Computational redesign of a minibinder against a bacterial serine acetyltransferase

The target was serine acetyltransferase from Bacteroidaceae, in a sequence that may be one domain of the protein: MKKIYREKVREELKMYDMSFKAFVLGYDSWYIGTYLRCMRYASYYQCKSLIYKVIWGGGNKWLMRRIGRRLGFQFGQASIGFGIKIFHWGSIVINTKAIIGNNFCVYPGVCIGRTVDGGVPKIGDNVTFFTNSGAYGGITIGNNVTVAPNAVVTHDIPDNCIVAGVPARIIKYKSINNENKSTCNSNLSAAVSSHTRK

The starting design was a 78-residue minibinder: SEEILRAIAEYFREAAENGFSPEFTQSPEGYEMFRRLMRRVAEANDPEIRRLLKQAFAQAGLDLSDEELDQILARHAQ

Folding the sequences together gives this model.
């Protein structure tokens, strides 16, 4: 596995307790971290030679599914940028054709699904979906969007807002103040890079 | 029973060679190896095997209580 990819996975997983103790004692944080690691490794080996794809890609998919059944996670085949944040176990379902940017934060009960016409959401960077919210159809959700608990997004959402309700409506626009977030400047650089990357 | 003791030694040797790192414990192979071992120890239900497993954890830096060990074994018992 390329050193740069391994480093990005390691950085993403820093927020989860990956210690031997957490593994042995079965902490939820260890299971969440392990699901994400398996997702990244399976994705990496998907494009490799057949033997790597079958053995290491297949093994990681198998473990991901096993742990996913325990956590209620069904999202490991969607295109999700690095920096995903998950704090709690519970049902999370994301359609395999969904495209989600970096630093996605998602809570239990969330569904990112398609409509009957086959449309699937495209979601930008730094988006948060709170408990029991969802997005459906061939819509575009911009960057730095917060989806309030129980909200259902069925229309395009611009950058830098908070949406709530069924159907979701913009209830507030966020202010963008980069001078007061020196630690966020490195994160902002990564987010800009992800917008220009494929 | 000798096979289970050998399996304990094999797991902790491989885990130690990998520094007890996520590269081993979160791998499909390392995870499955641990799970199968805990299930076999639980099914054997042998106080001496349990004691030796507890010693193996202690040598790996985990001083488990009897209650903690019971919870681990119960998690992996069918």
């Amino acid at each position: 596995m390329k050193k740069i990819y391994r480093e990005k996975v390691r950085e993403e997983l820093k927020m989860y307790d990956m210690s031997f103790k957490a593994f042995v004692l079965g902490y939820d944080s260890w299971y969440i971290g392990t699901y994400l690691r398996c997702m990244r490794y399976a994705s990496y080996y998907q494009c490799k030679s057949l033997i790597y794809k079958v053995i290491w890609g297949g093994g990681n998919k198998w473990l991901m599914r096993r742990i996913g059944r325990r956590l209620g996670f069904q999202f490991g085949q969607a295109s999700i940028g690095f920096g995903i944040k998950i704090f709690h176990w519970g049902s999370i379902v994301i359609n395999t054709k969904a495209i989600i940017g970096n630093n996605f934060c998602v809570y239990p009960g969330v569904c990112i699904g398609r409509t009957v016409d086959g449309g699937v959401p495209k979601i930008g960077d730094n988006v948060t979906f709170f408990t029991n919210s969802g997005a459906y159809g061939g819509i575009t959700i911009g960057n730095n969007v917060t989806v309030a608990p129980n909200a259902v997004v069925t229309h395009d959402i611009p950058d830098n807002c908070i949406v709530a309700g069924v159907p979701a409506r913009i209830i507030k626009y966020k202010s963008i103040n980069n001078e007061n977030k020196s630690t966020c400047n490195s994160n902002l650089s990564a987010a800009v890079s992800s917008h220009t990357r494929k | 029973s000798e096979e289970i003791l050998r399996a304990i030694a094999e797991y902790f040797r491989e885990a130690a060679e990998n520094g007890f790192s996520p590269e081993f414990t979160q791998s499909p192979e390392g995870y499955e190896m641990f799970r199968r071992l805990m299930r076999r120890v639980a099914e054997a239900n042998d106080p001496e095997i349990r004691r030796l497993l507890k010693q193996a954890f202690a040598q790996a830096g985990l001083d488990l209580s009897d209650e903690e060990l019971d919870q681990i074994l119960a998690r992996h018992a069918q």

All structures and binding outcomes described here were computed by a model that judged each interface; none was measured.

The first design had three changes near the start of helix 3: lysine in place of Gln26, glutamate in place of Ser27 and aspartate in place of Pro28. In their presence, predicted binding to the target appeared greatly diminished, and the starting design stayed the incumbent. Gln26 had packed on the target's Met18, Trp30, Thr34 and Arg37 and hydrogen-bonded to Thr34, while Pro28 had sat on Gly59, Asn60 and Leu63. The model could not place the new side chains reliably. One plausible problem is lysine's positive charge near the target's Arg37.

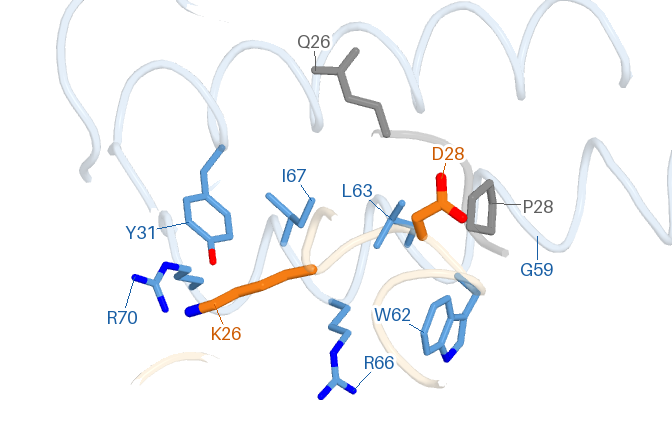
Lysine in place of Gln26 and aspartate in place of Pro28, laid onto the earlier design's pose, with old side chains in gray, new ones in orange, and target residues including Gly59, Leu63 and Arg70 in blue. Only one of the repeated predictions is pictured each time, with dashes for its possible hydrogen bonds; the text follows the consensus of the predictions, so the two can differ.

The next design carried methionine in place of Phe12 (helix 1), threonine in place of Arg35 (helix 3) and tyrosine in place of Glu68 (helix 5). For this variant, the predicted strength of binding shrank sharply, and the incumbent was kept. Met12 still grazed the target's Phe20, but Thr35 no longer reached Arg66 and Tyr68 lost Glu68's packing on Leu25. Threonine is much shorter than arginine, which probably explains the lost contact at position 35. New contacts from the binder's Tyr11 and His76 did not make up the difference.

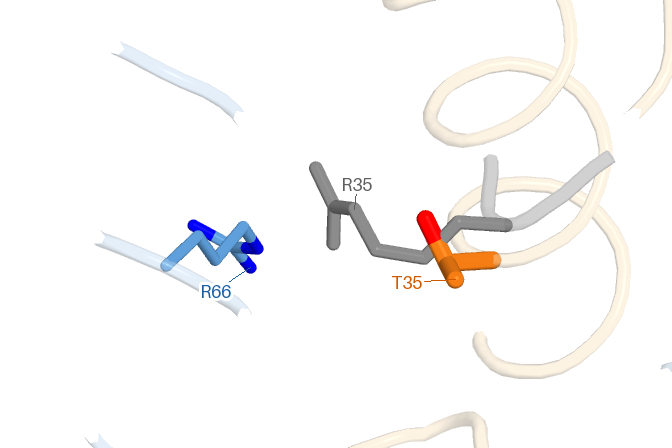
Threonine in place of Arg35, shown beside the target's Arg66.

Another design combined phenylalanine in place of Pro22 (helix 2) with tyrosine in place of Glu68 and leucine in place of Ile72 (both helix 5). Carrying these, the binder was predicted to form a far weaker interaction with the target than the incumbent did, so the incumbent stayed. In it, Pro22 packed on the target's Met18, Glu68 on Leu25, and Ile72 on Val24 and Leu25. None of the replacements could be positioned with confidence. Phenylalanine is bulkier than proline and may have been hard to fit, though the three effects cannot be separated.

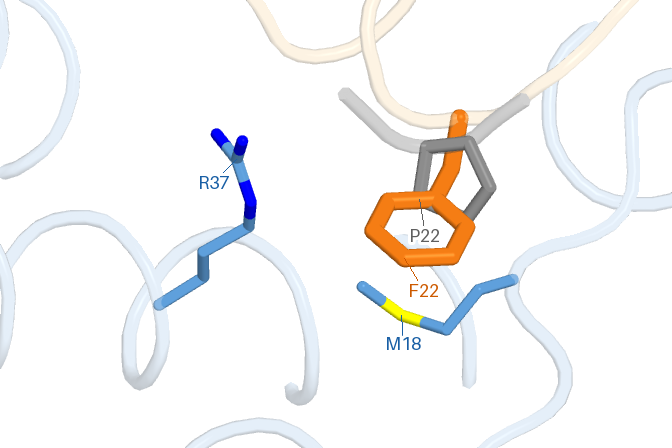
Phenylalanine in place of Pro22, with the target's Met18 and Arg37.

Isoleucine in place of Gln26 was then paired with glutamine in place of Ile72. In the presence of both, predicted binding appeared greatly diminished, and nothing was carried forward. Isoleucine could not keep the hydrogen bond Gln26 had made to the target's Thr34. At position 72, a polar amide replaced a greasy side chain that had packed on Val24 and Leu25, a likely mismatch. The modelled complex was too uncertain to show what either new residue touched.

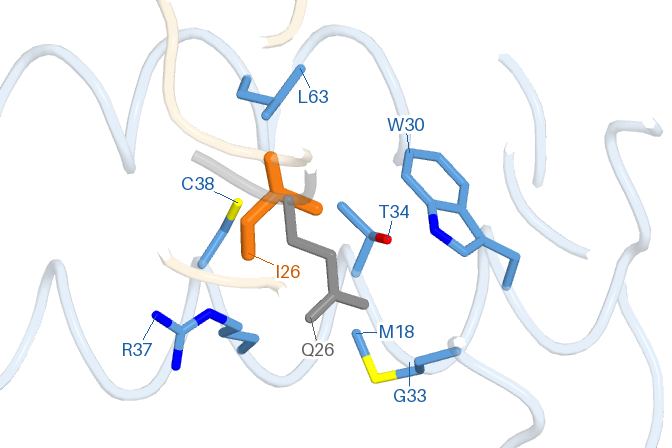
Isoleucine in place of Gln26, among target residues including Met18, Trp30, Thr34 and Arg37.

Next came lysine in place of Leu64, in a loop, with valine in place of Ile72 and lysine in place of Arg75, both in helix 5. For this variant, the predicted strength of binding shrank severely, and the incumbent held. Leu64 had only brushed the target's Leu25, whereas Arg75 had hydrogen-bonded to the backbone of Val24 and Leu25 despite lying near the like-charged Arg70. No dependable placement emerged for the new residues. Putting a charged lysine beside Leu25 may have been one cost.

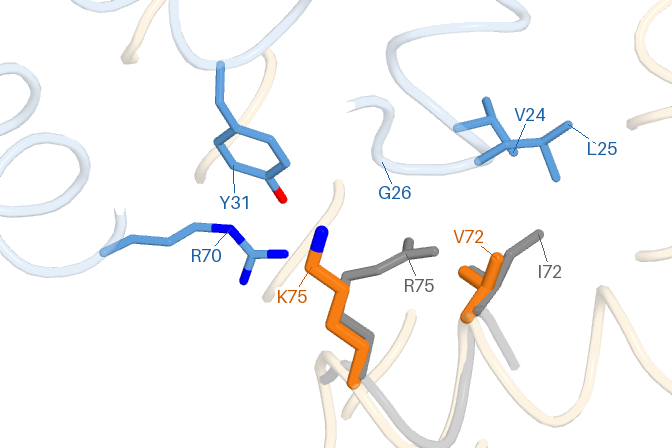
Lysine in place of Arg75 and valine in place of Ile72, laid onto the earlier design's pose, near the target's Val24, Leu25 and Arg70.

The following design had glutamine in place of the binder's own Phe20, in a loop, tryptophan in place of Arg35 and lysine in place of Glu68. Carrying them, the binder was predicted to interact far more weakly than the incumbent, which remained in place. The binder's Phe20 had packed on the target's Phe20, one aromatic ring against another, and glutamine has no ring to offer. That is a reasonable suspect, but with all three replacements poorly resolved in the model, the contacts could not confirm it.

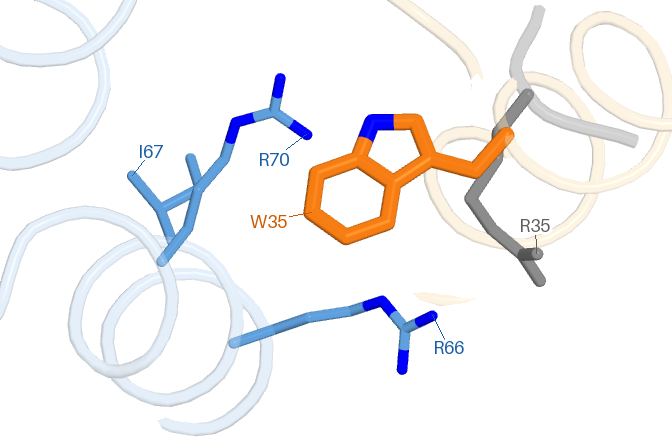
Tryptophan in place of Arg35, near the target's Arg66, Ile67 and Arg70.

Aspartate in place of Glu23 (helix 2), methionine in place of Glu32 (helix 3) and valine in place of Ile72 (helix 5) were tried together. In their presence, predicted binding to the target appeared enhanced, and the design became the new incumbent, carrying all three changes. Glu23 had only skirted the target's Arg37 and Tyr41; Asp23 formed a salt bridge with Arg10 and Arg37. Met32 packed on Trp62, which Glu32 had scarcely met. Val72 kept Val24 but gave up Leu25. Opposite charges at position 23 and a nonpolar partner for Trp62 probably both helped, though neither was tested alone.

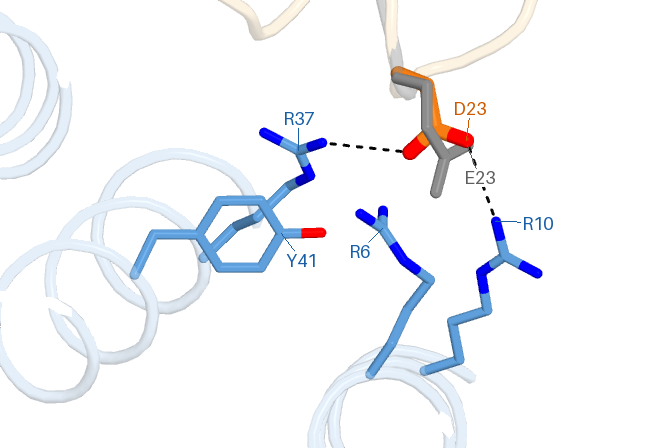
Aspartate in place of Glu23, near the target's Arg10, Arg37 and Tyr41.

On that background, tyrosine replaced Pro22 and leucine replaced Val72. For the paired variant, the predicted strength of binding shrank, so neither change was kept. Tyr22 actually touched more of the target than Pro22 had, reaching Leu13 and Arg37 as well as Met18, and Leu72 still packed on Val24. Elsewhere, however, Tyr11 lost the target's Phe20, Tyr31 lost Arg66 and Phe34 lost Val24. The bulkier tyrosine may have gained its local contacts at the expense of these others.

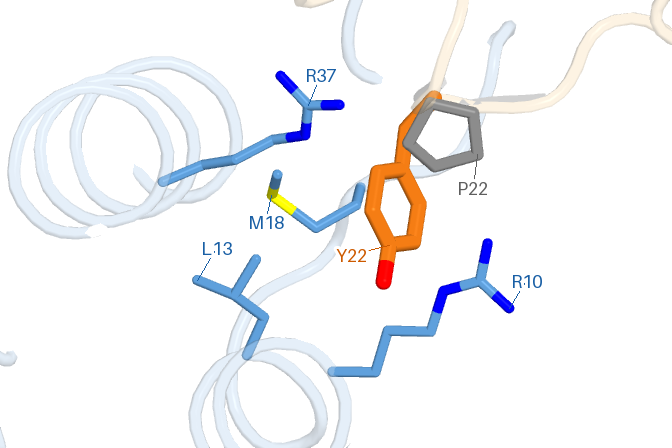
Tyrosine in place of Pro22, with the target's Arg10, Leu13, Met18 and Arg37.

Arginine in place of Pro22, glutamine in place of Ser27 and isoleucine in place of Phe34 made up the next design. Carrying these, the binder was predicted to bind far more weakly than the incumbent, and it was set aside. Phe34, in helix 3, had packed on the target's Phe23 and Val24; isoleucine is greasy too, but lacks the aromatic ring. Arg22 also brought positive charge to a region that includes the target's Arg37. The model gave no trustworthy view of the new contacts.

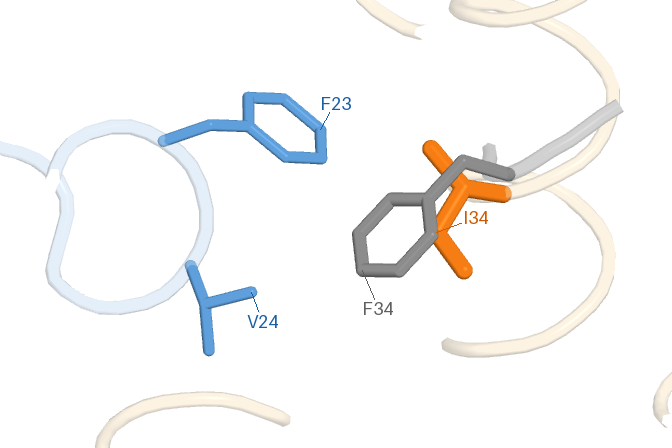
Isoleucine in place of Phe34, beside the target's Phe23 and Val24.

Then histidine took the place of Gln26, phenylalanine that of Leu62 and lysine that of Gln78. In the presence of these changes, predicted binding appeared greatly diminished, and the incumbent stood. His26 hydrogen-bonded to the target's Trp30 and Thr34 but lost Arg37, and Phe62 kept all of Leu62's partners: Phe20, Lys21 and Val24. At position 78, the binder's backbone hydrogen bond to Arg66 disappeared. Lysine's positive charge so close to that arginine may have contributed.

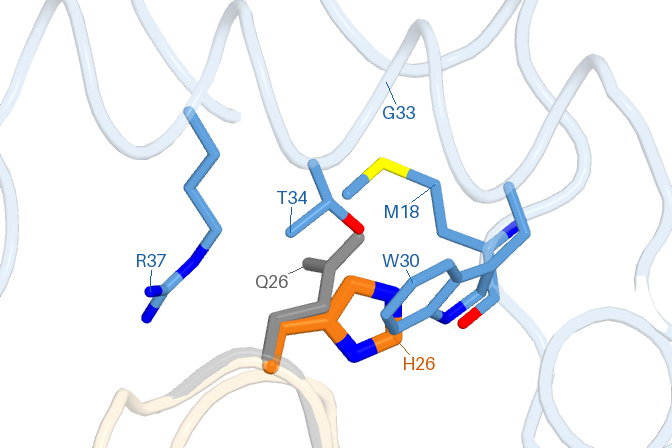
Histidine in place of Gln26, with the target's Met18, Trp30, Thr34 and Arg37.

The next design placed tryptophan at both Phe20 and Arg35 of the binder, and tyrosine in place of Leu62. For this variant, the predicted strength of binding shrank drastically, leaving the incumbent unchanged. Trp20 still packed on the target's Phe20 and Trp35 on Arg66, but Tyr62 lost Val24. Phe12 and Ala60 also came away from the target's Phe20, and Phe34 from Val24. Larger side chains may have disturbed the packing around them, although the contacts do not say which was responsible.

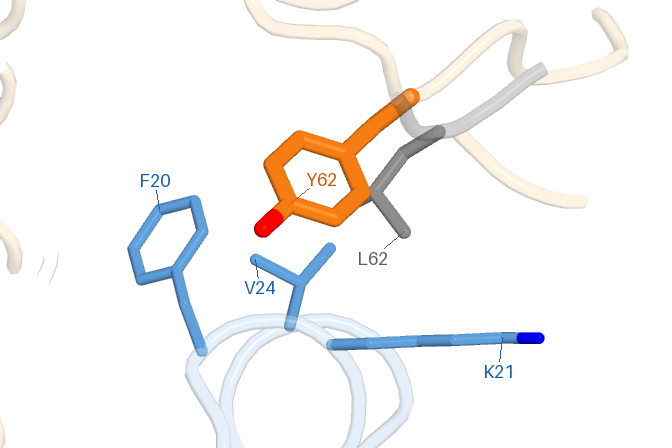
Tyrosine in place of Leu62, near the target's Phe20, Lys21 and Val24.

Valine in place of Phe34, aspartate in place of Arg35 and valine in place of Phe57 (helix 4) followed. Carrying them, the binder was predicted to form a far weaker interaction than the incumbent's, and none was adopted. Phe34 and Phe57 had both packed on the target's Val24, with Phe57 also on Phe20. Valine is much smaller and probably left part of that greasy surface uncovered. Aspartate's charge is opposite to that of Arg66, but with no reliable pose, any benefit was invisible.

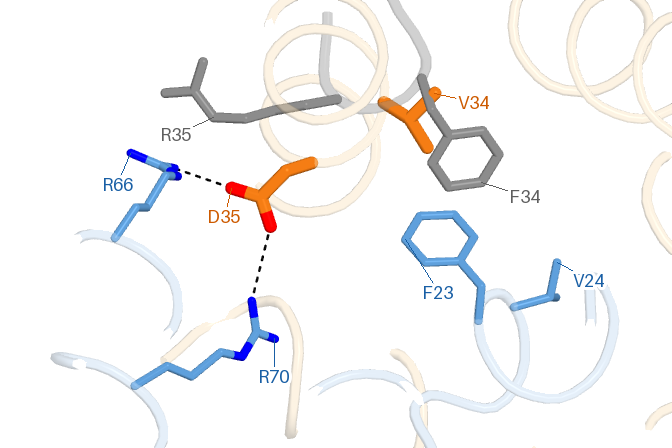
Aspartate in place of Arg35 and valine in place of Phe34, near the target's Phe23, Val24, Arg66 and Arg70.

Tryptophan in place of Phe34 was next joined by leucine in place of Arg75 and asparagine in place of His76. In their presence, predicted binding appeared essentially unaffected, and the incumbent was retained. Trp34 packed on the target's Phe20 and Phe23. Leu75 gave up a hydrogen bond to the backbone of Leu25 but still packed on that residue, and Asn76 kept one to the backbone of Val24. Trp34 preserved an aromatic surface, which may have helped offset losses by Tyr11, Phe12 and Pro22.

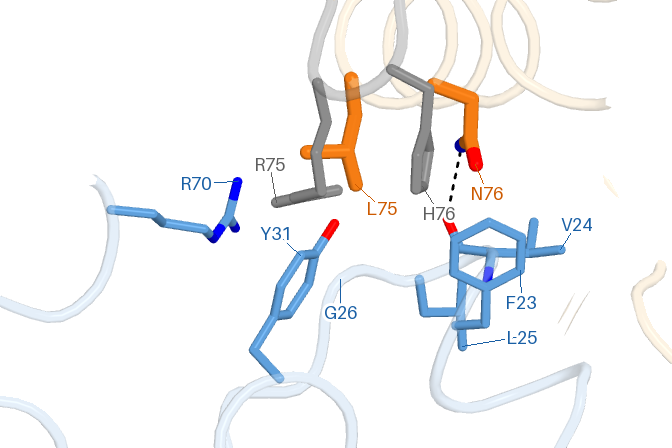
Leucine in place of Arg75 and asparagine in place of His76, near the target's Phe23, Val24, Leu25 and Arg70.

Alanine in place of Gln26 was then combined with arginine in place of Ala74, in helix 5. For this variant, the predicted strength of binding grew greatly, and it became the incumbent with both changes added. The contacts do not account for the gain: Ala26 kept Trp30 and Thr34 but lost Met18, Arg37 and the hydrogen bond, while position 74 had no steady target contact before or after. Perhaps a small side chain sits more easily against Trp30, but the share owed to Arg74 is unknown.

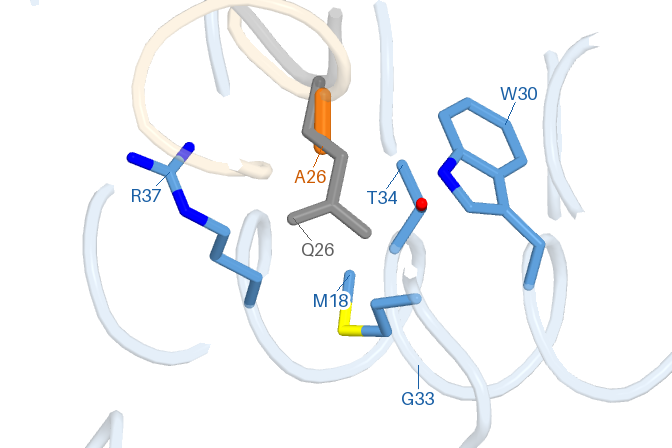
Alanine in place of Gln26, with the target's Met18, Trp30, Thr34 and Arg37.

Tyrosine in place of Arg35 and isoleucine in place of Val72 came next. Carrying both, the binder was predicted to match the incumbent closely, and the incumbent was kept. Tyr35 still packed on the target's Arg66, without arginine's like charge, and Ile72 still packed on Val24. Phe34 regained Val24, while Ala60 lost Phe20 and Arg75 exchanged its packing on Leu25 and Gly26 for a hydrogen bond to the backbone of Val24. These gains and losses may simply have balanced.

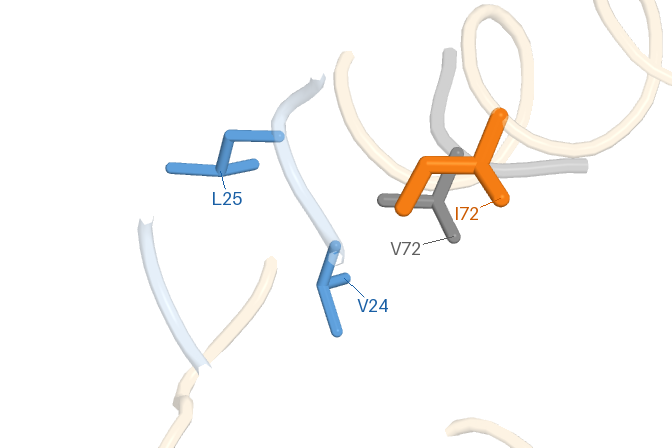
Isoleucine in place of Val72, beside the target's Val24 and Leu25.

Another design held glutamate in place of Thr25 (helix 2), histidine in place of Arg35 and tyrosine in place of Phe57. In the presence of these changes, predicted binding appeared greatly diminished, and none was carried forward. Glu25 still lay against the target's Phe20 and Phe23, an awkward place for a negative charge, which may have hurt. His35 lost Arg66, and Tyr11, Phe12 and Ala60 all let go of Phe20. Tyr57 kept its predecessor's partners, so its contacts explain little.

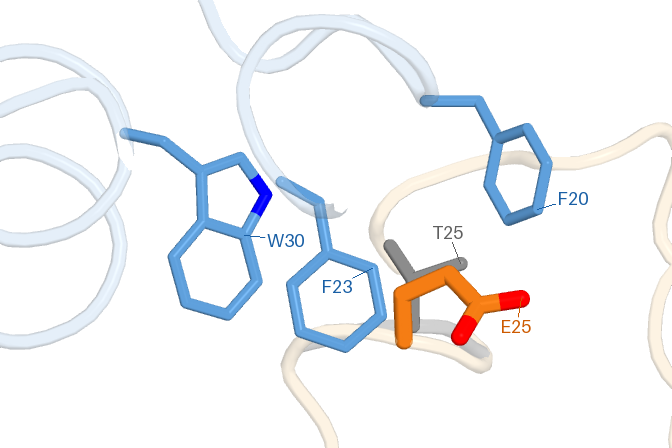
Glutamate in place of Thr25, near the target's Phe20, Phe23 and Trp30.

Methionine in place of Tyr31, tryptophan in place of Met32 and tyrosine in place of Gln78 were also tried together. For this variant, the predicted strength of binding shrank, and the incumbent was left as it was. Met31 kept Phe23, Trp30 and Leu63, and the backbone at position 78 kept its hydrogen bond to Arg66. Trp32, however, lost the target's Trp62, perhaps because it was too bulky to settle where methionine had. Thr25 also lost Phe23.

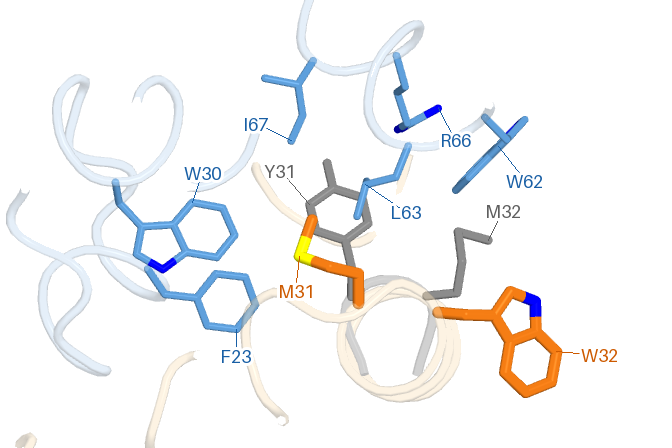
Methionine in place of Tyr31 and tryptophan in place of Met32, near the target's Phe23, Trp30, Trp62 and Leu63.

The best design overall was therefore the one with Asp23, Ala26, Met32, Val72 and Arg74, predicted to bind far better than the starting design: SEEILRAIAEYFREAAENGFSPDFTASPEGYMMFRRLMRRVAEANDPEIRRLLKQAFAQAGLDLSDEELDQVLRRHAQ

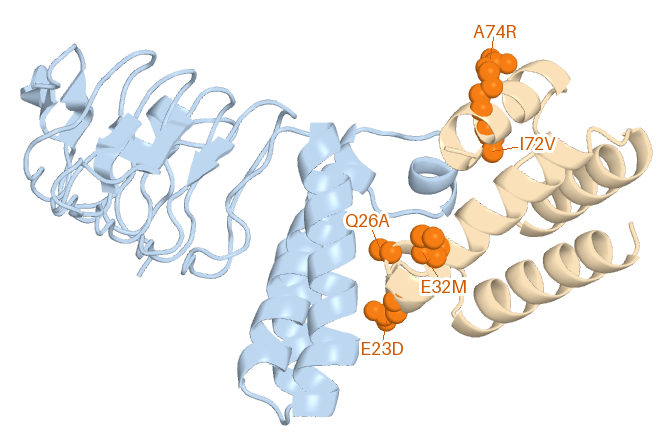
The whole final complex, with the target in pale blue, the binder in pale orange, and side chains that differ from the start as orange spheres.

For this target, the predictions favor a greasy, largely aromatic binder surface over Phe20, Phe23 and Val24, supplied by the binder's Phe20, Phe34, Phe57 and Leu62. Smaller or polar replacements there appeared only in designs that fared far worse, though tryptophan at position 34 was tolerated in company. Position 72 favors a modest aliphatic side chain: valine was in the best design and isoleucine held level, while glutamine appeared in a much poorer one.

Around the target's arginines, they favor acid at position 23, facing Arg10 and Arg37, and caution about added positive charge at positions 22, 26 and 78. Position 26 seems to want something small, and position 32 a flexible nonpolar residue such as methionine against Trp62. Pro22 and Pro28 are best left alone, since every design that replaced either was predicted to be worse. Arg35 and Arg75 look more negotiable: tyrosine and leucine, respectively, appeared in designs that held level. Because every design combined changes, these remain leanings, not proof about any single residue.